Mutations in a nanobody designed against the UPF0102 protein CL816_08640

The target is the UPF0102 protein CL816_08640 from Legionellales, or possibly one domain of it: MPSPRQDQGYYVEQQAKRFLKKKGFIYLSQHFQCRFGEIDLIMKDGDTLVFVEVRSRQLSSYSNALESISLNKQRKLIKAIHVYLHSHQLPHLTDCRIDIVGKDGSNKLYWIQNALEVQY

The starting nanobody, numbered sequentially rather than by an antibody scheme, is: QVQLQESGGGLEQAGDSLRLSCAASGLTFGINYIGWFRQAPGKEREFVAYIILELGLTYYTNSVKGRFTISRDNAKNTVYLQMNSLKPEDTAVYYCARRSGIRLGGSPPPPYYWGQGTQVTVSS

The two are predicted to dock like this:
Amino acid sequence: MPSPRQDQGYYVEQQAKRFLKKKGFIYLSQHFQCRFGEIDLIMKDGDTLVFVEVRSRQLSSYSNALESISLNKQRKLIKAIHVYLHSHQLPHLTDCRIDIVGKDGSNKLYWIQNALEVQY
Amino acid sequence: QVQLQESGGGLEQAGDSLRLSCAASGLTFGINYIGWFRQAPGKEREFVAYIILELGLTYYTNSVKGRFTISRDNAKNTVYLQMNSLKPEDTAVYYCARRSGIRLGGSPPPPYYWGQGTQVTVSS
């Protein structure tokens, strides 16, 4: 049996997937892992690939959500994204972005689109 | 800032091998795609192969799979294209190219930085 923390994380991920599907996103994959990092959810919004970081930690604002992702975790996520794109033969002309979905202090979902602006 | 210097082009016969080199300098911190494009006379520049320097991952266009190999030196300053089993249709000017990162929504596409090109001619 998973621990209560593992159950909560899985539950939030399923909520995030359902929420984004209701927004018209297409589900592609979840829990993509490679030796450089991992990606929680991979969705498509029209022609744009959306890599979703799911946060189960309760936060009071979206600025706290952005601050909670360390530079090291951001770098690992970027590397994992490049591995994903490479394995799917998409590296040349790929429109993509990184979104955050998580739970706020009232246990409601928050969604931050284009949450990580990377210089590349 | 980013500078790419190709070398190793020349005249070969069909079936022969040739190795191209691309010396890169001025690369930025992050993820660097370095690869090769080629342009035959009267044709558009076409993709050949790339390597993601930081990750060691490679990708090839279908017409060169199994014949060409892209690699890097230990210092990651030089990228090589080993071209085996050359064909007359491989005749082209070969350009080393670098780009960084991925295109994120709302951002301009990352620019390509190009070398000056090196001629490869394969006679039958």
């Amino acid at each position: 049996m998973p621990s209560p923390r593992q159950d909560q994380g899985y539950y939030v991920e399923q909520q995030a997937k359902r929420f984004l599907k209701k927004k018209g996103f297409i589900y592609l994959s979840q829990h993509f892992q490679c030796r450089f990092g991992e990606i929680d959810l991979i969705m498509k919004d029209g022609d744009t690939l959306v890599f979703v970081e799911v946060r189960s930690r309760q936060l009071s604002s979206y600025s706290n959500a952005l601050e909670s992702i360390s530079l090291n975790k951001q770098r690992k996520l970027i590397k994992a994204i490049h591995v994903y794109l490479h394995s799917h033969q998409l590296p040349h002309l790929t429109d993509c972005r990184i979104d955050i979905v998580g739970k706020d202090g009232s246990n409601k979902l928050y969604w931050i689109q284009n949450a990580l602006e990377v210089q590349y | 800032q980013v500078q790419l210097q190709e070398s190793g082009g020349g005249l070969e016969q069909a079936g022969d091998s040739l190795r191209l080199s691309c010396a890169a300098s001025g690369l930025t911190f992050g993820i660097n795609y370095i690869g090769w494009f080629r342009q035959a006379p009267g044709k558009e520049r076409e993709f050949v192969a790339y390597i993601i320097l930081e990750l060691g991952l490679t990708y090839y266009t279908n017409s060169v799979k199994g014949r060409f190999t892209i690699s890097r030196d230990n210092a990651k300053n030089t990228v090589y294209l080993q071209m085996n089993s050359l064909k007359p249709e491989d005749t082209a000017v070969y350009y080393c190219a670098r780009r960084s990162g991925i295109r994120l929504g709302g951002s301009p596409p990352p620019p390509y930085y190009w070398g000056q090109g090196t001629q490869v001619t394969v006679s039958s």

All structures and effects described here are model predictions, and none has been tested by experiment.

The first step makes the mutation I52T in the binder's CDR2, where the isoleucine has no stable contact with the target. Relative to the parent, here the starting design, I52T is predicted to make the nanobody a poorer binder. Threonine makes no lasting contact either, although binder L55 now meets target H82. The contacts do not explain the decline.

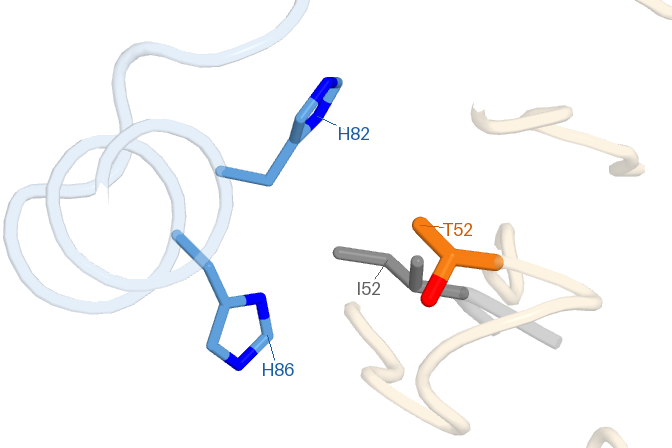
The site of I52T near target H82 and H86, with the old side chain in gray, the new one in orange and target residues in blue. Dashes in these pictures mark polar contacts in a single prediction; only those that persist from model to model count as bonds in the text.

L57W, also in CDR2, replaces a leucine that rests against V83 and H86 on a target helix. The mutation makes the predicted interaction much weaker. The model can no longer place the binder reliably, which suggests that the bulky indole does not fit where leucine does.

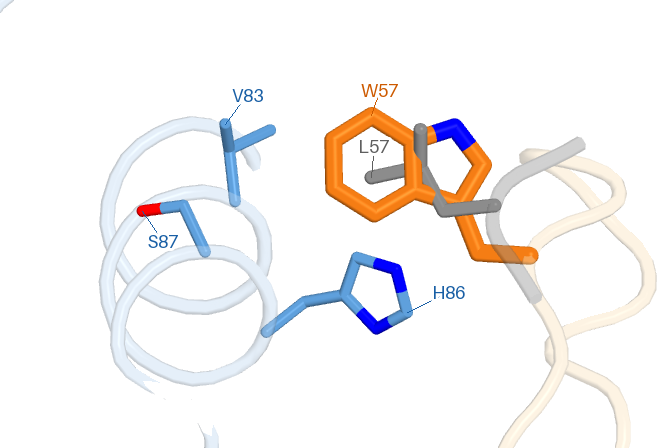
L57W beside target V83, H86 and S87.

In CDR1, I31L exchanges an isoleucine lying against target H82 for its isomer. For this variant, the computed strength of binding shrinks. No dependable pose emerges, so any explanation is tentative, but both residues are equally large and nonpolar, and the shape of the β-branched isoleucine may be what matters.

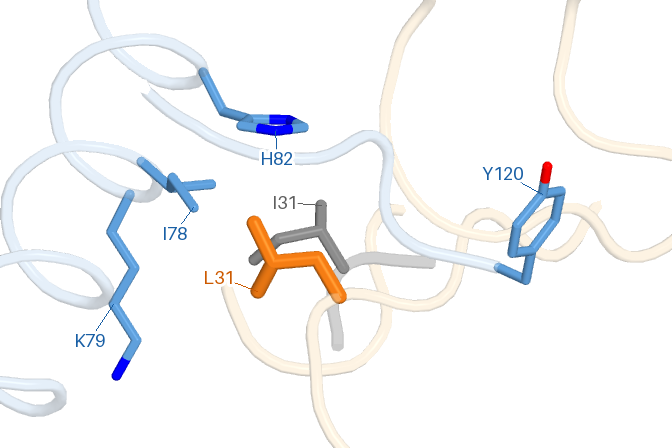
I31L with target I78, K79, H82 and Y120.

G101A adds a methyl group to a CDR3 glycine that only grazes target H82 and Y120. The mutation is predicted to give a roughly equivalent binder, and it is not retained. Alanine brushes target H82, P91 and H92, while the backbone of binder T58 loses its hydrogen bond to target H86. The methyl group seems to be accommodated without adding anything useful.

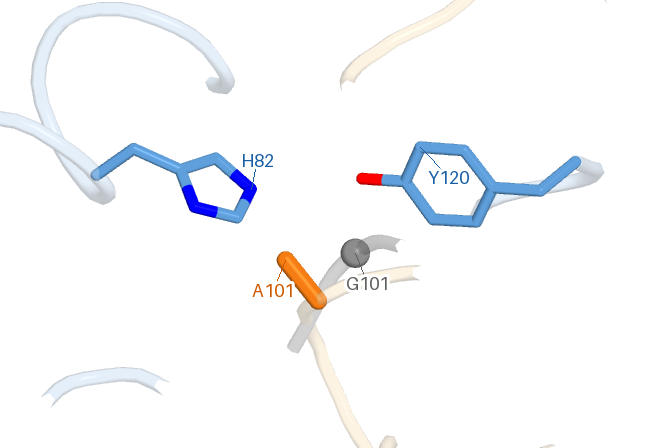
G101A near target H82 and Y120.

R103N alters a CDR3 arginine that lies along target D95, forms a salt bridge with it and shares a backbone hydrogen bond with target C96. The modelled interaction is neither clearly stronger nor weaker, and arginine stays. Asparagine preserves the bond to C96, hydrogen-bonds to D95 and the backbone of target L93, and leans on L93, while binder L104 leaves target V118. Neutral polar contacts can apparently stand in for the salt bridge.

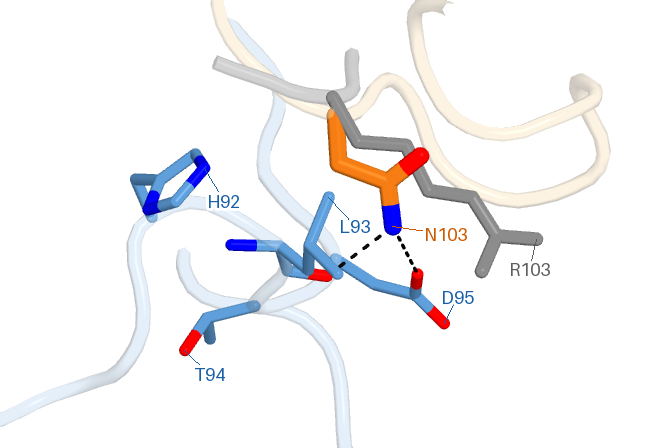
R103N alongside target H92, L93, T94 and D95.

L57K puts lysine in place of the binder leucine that covers target V83 and H86. The predicted strength of binding shrinks sharply. As with tryptophan, the binder finds no reliable placement. Burying a charge against valine is costly, and the two results together suggest that this patch needs a nonpolar side chain of moderate size.

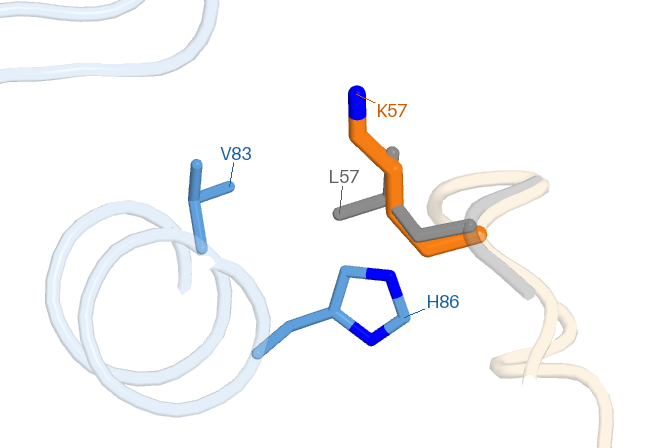
L57K beside target V83 and H86.

G105A changes a CDR3 glycine whose backbone hydrogen-bonds to target N114 and to the backbone of target C96, a strand residue. The mutation is predicted to make the nanobody a far better binder, and the variant becomes the parent. Alanine keeps only the bond to C96; binder L104 also loses its contact with C96, and binder T58 its bond to target H86. The contacts therefore do not account for the gain. One possibility is that a residue less flexible than glycine holds the loop ready to pair with the strand.

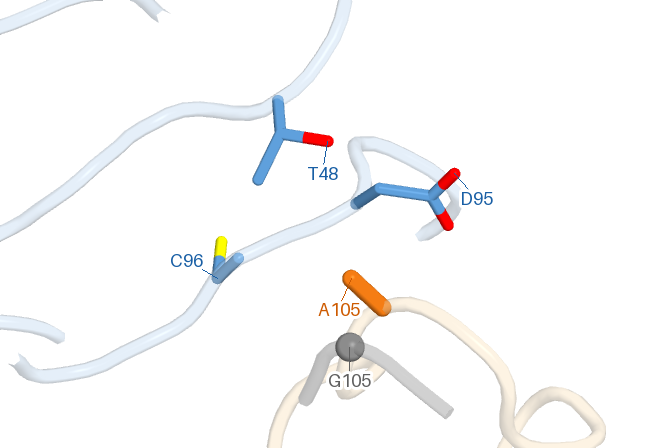
G105A with target T48, D95 and C96.

Y33S, in CDR1, removes a tyrosine that both lies against target H82 and hydrogen-bonds to it. Relative to the new parent, the computed interaction is much weaker. Serine merely skims target H92. Binder Y50 shifts from target H86 to H92 and binder Y59 leaves target Q89, while binder I31 and I52 pick up target K79 and H82, respectively. Serine has a hydroxyl, but it probably cannot replace the reach and surface of the aromatic ring.

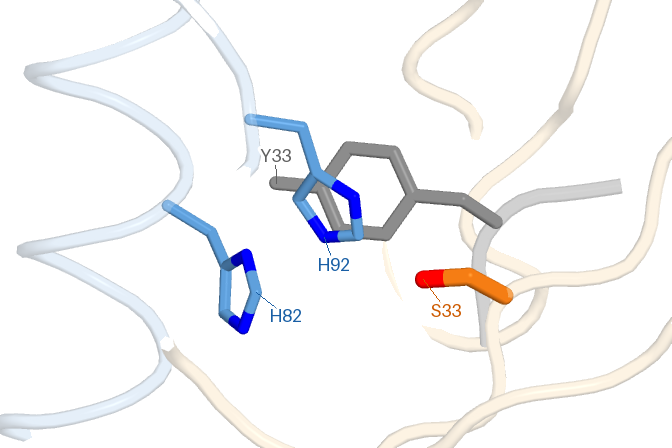
Y33S near target H82 and H92.

A105K lengthens the binder's newly introduced alanine, whose contact with the target is the backbone bond to C96. The predicted strength of binding grows, and this variant becomes the parent. Lysine keeps that bond and lays its side chain against target T48 and D95. Around target H92, binder Y33 and R103 gain contacts and the G101 backbone gains a hydrogen bond, while Y112 loses one. The added surface probably helps, as may a positive charge near D95, although the lysine forms no salt bridge in the model.

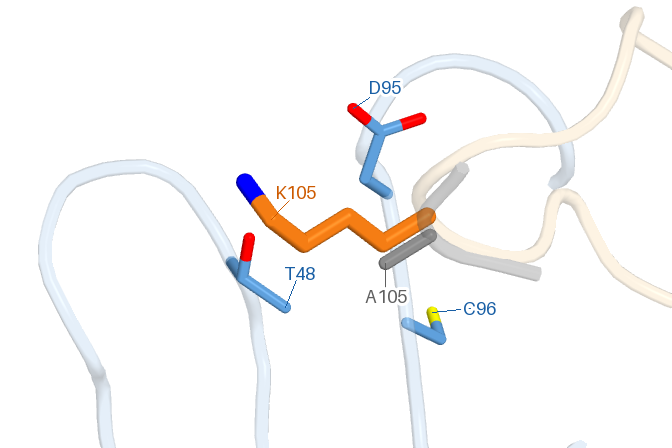
A105K with target T48, D95 and C96.

G101S modifies a binder glycine whose backbone now hydrogen-bonds to target H92. It is expected to make the nanobody a far poorer binder. Serine contacts target Y120 instead, and binder R103 and P110 also part from H92, although binder L104 reaches target V118. Since alanine was tolerated in the starting design, any preference for glycine may be specific to the present loop arrangement, or may reflect a poor fit for polar side chains.

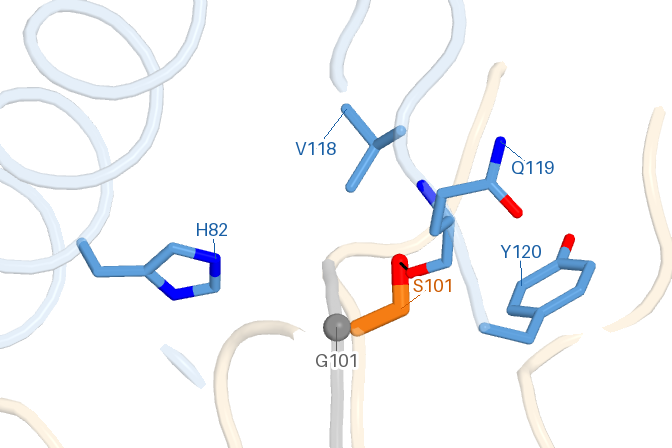
G101S among target H82, V118, Q119 and Y120.

E54Y replaces a CDR2 glutamate in only marginal contact with target F36. The predicted interaction becomes much weaker. Tyrosine settles against target K79 and hydrogen-bonds to it, but binder Y33 loses target P91, and binder G101 and R103 lose target H92. The local gain seems to come at the expense of the hold on this target loop, and removing a negative charge near K79 may also contribute.

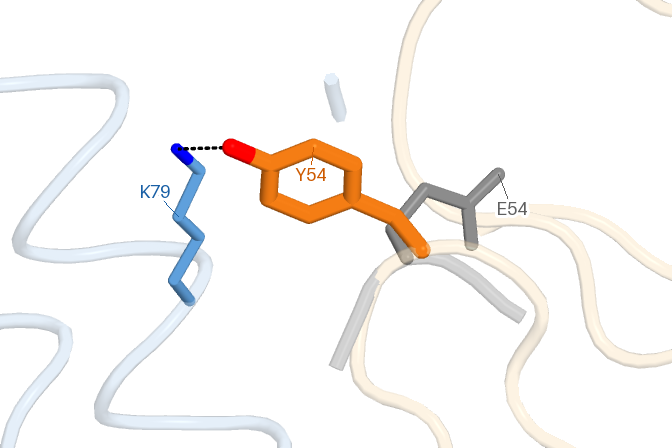
E54Y next to target K79.

G101N places asparagine at the binder glycine that bonds to target H92 through its backbone. The modelled strength of binding shrinks. Asparagine forms backbone hydrogen bonds with target H92 and T94 and also engages H92 through its side chain. Binder R98, R103 and P110 gain contacts too, but binder Y33 loses target P91 and H92, and binder I52 loses target H86. As with serine, a polar side chain appears to rearrange the interface, and the extra hydrogen bonds do not compensate.

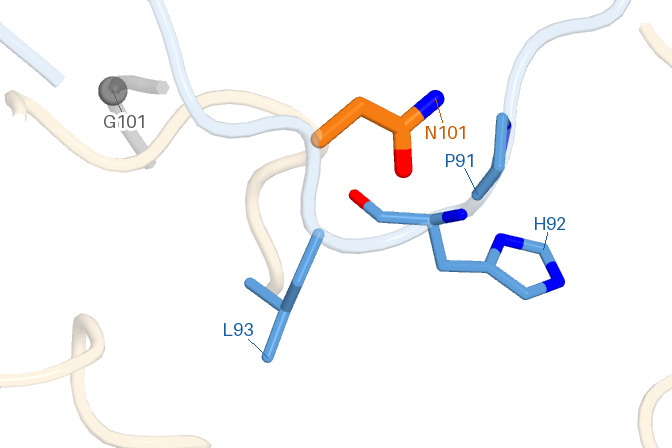
G101N with target P91, H92 and L93, showing the old binder superimposed on the new pose.

F29N substitutes a CDR1 phenylalanine that makes only a glancing contact with target Y120. The variant is predicted to be a poorer binder. Asparagine has no persistent target contact. Binder G101, R103 and P110 release target H92, although binder R99 bonds to it and binder Y50 meets target P91. The effect is probably indirect, with phenylalanine helping to support the binder's own loops.

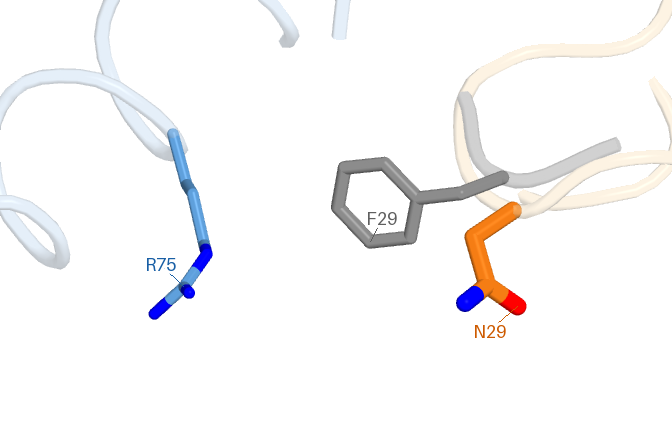
F29N and target R75.

P111E changes a CDR3 proline that has no lasting contact with the target. The mutation makes the computed interaction weaker. Glutamate does not engage the target either. Binder Y112 gains a hydrogen bond to target H92, but binder Y33 and G101 lose that histidine, and binder I52 loses target H86. Proline restricts the backbone, so its removal may loosen CDR3.

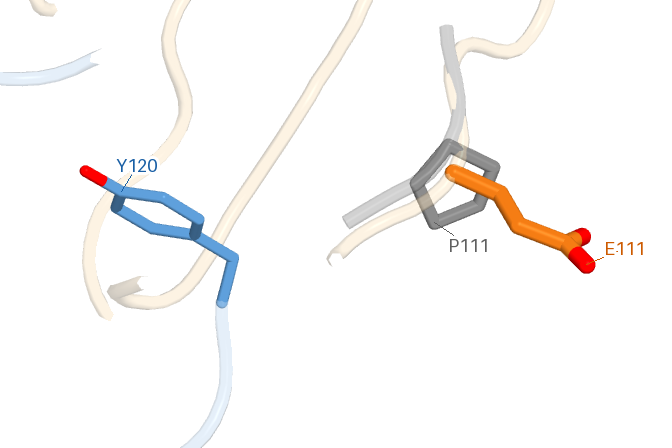
P111E and target Y120.

P111Y puts an aromatic ring in place of the same non-contacting proline. The predicted strength of binding shrinks greatly. Tyrosine likewise makes no stable contact. Binder Y33 and G101 again lose target H92, and binder Y59 loses its bond to target Q89, although binder Y50 gains target P91. That two such different replacements both fare worse points to a structural role for proline.

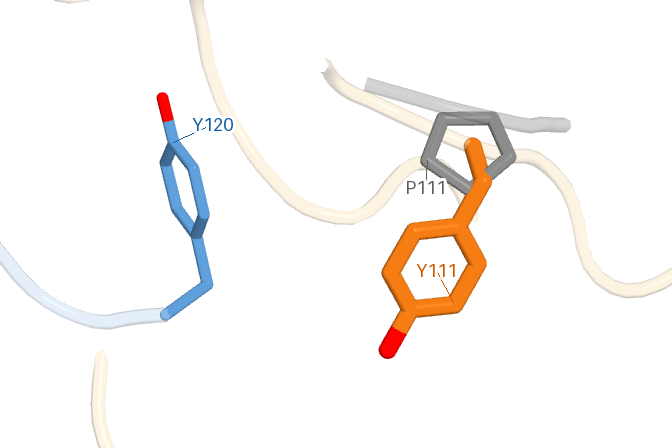
P111Y and target Y120.

S100K lengthens a CDR3 serine that lightly brushes target H92 and Y120. The mutation is predicted to give a far poorer binder. Lysine lies against Y120, and binder R99 and R103 gain contacts with target H92 and L93, respectively. However, binder Y33 loses target P91, I52 loses target H86, and Y59 loses its bond to target Q89. Making room for the long side chain may pull CDR1 and CDR2 out of position.

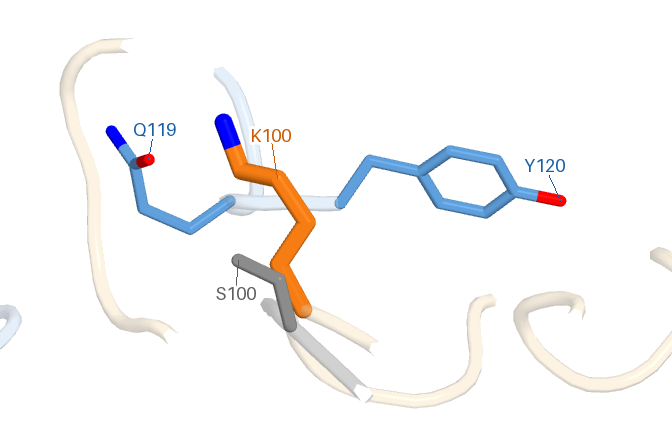
S100K beside target Q119 and Y120.

P110L replaces a CDR3 proline that sits against target H92. The modelled interaction becomes much weaker. Leucine fails to keep a contact with the target, binder G101 loses its bond to H92, and binder R103 separates from target H92 and T94. This proline probably serves both as a surface for the histidine and as a constraint on the loop.

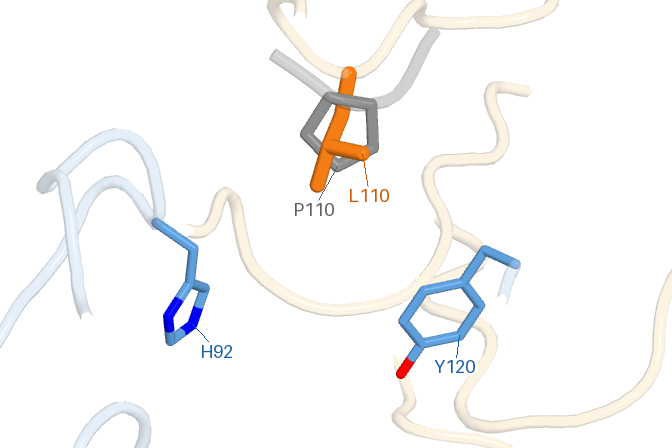
P110L with target H92 and Y120.

The best design overall is the parent reached through G105A and then A105K, so it differs from the start only by G105K. It is predicted to bind far better than the starting nanobody, with a confidently modelled interface, and its sequence is: QVQLQESGGGLEQAGDSLRLSCAASGLTFGINYIGWFRQAPGKEREFVAYIILELGLTYYTNSVKGRFTISRDNAKNTVYLQMNSLKPEDTAVYYCARRSGIRLKGSPPPPYYWGQGTQVTVSS

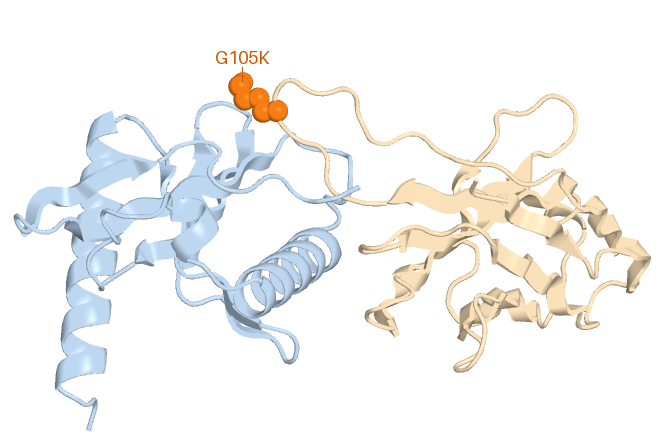
The final complex, with the target in pale blue, the binder in pale orange and the side chain that differs from the start as orange spheres.

On the target helix, the predictions favor closely fitted nonpolar and aromatic side chains. Target H82 is met by binder I31, Y33 and I102, the V83 and H86 patch by L57, and H86 also by Y50 and I52. Of these, the positions that were varied do best with their original residues: isoleucine at 31 and 52, tyrosine at 33, and leucine rather than a bulky or charged residue at 57. At the target strand, the predictions favor backbone pairing of binder positions 103 and 105 with C96. Position 103 accepts arginine or asparagine facing target D95, while at 105 alanine is preferred to glycine, and lysine, reaching target T48 and D95, is preferred to alanine.

Between these regions, the predictions favor surrounding target H92 with binder Y33, R99, G101, R103 and P110, while keeping positions 100 and 101 small and avoiding serine or asparagine at 101. They also argue against replacing binder F29, E54 or P111 simply because these make little contact, or accepting a new contact with target K79 or Y120 that disturbs the hold on the helix and the H92 loop.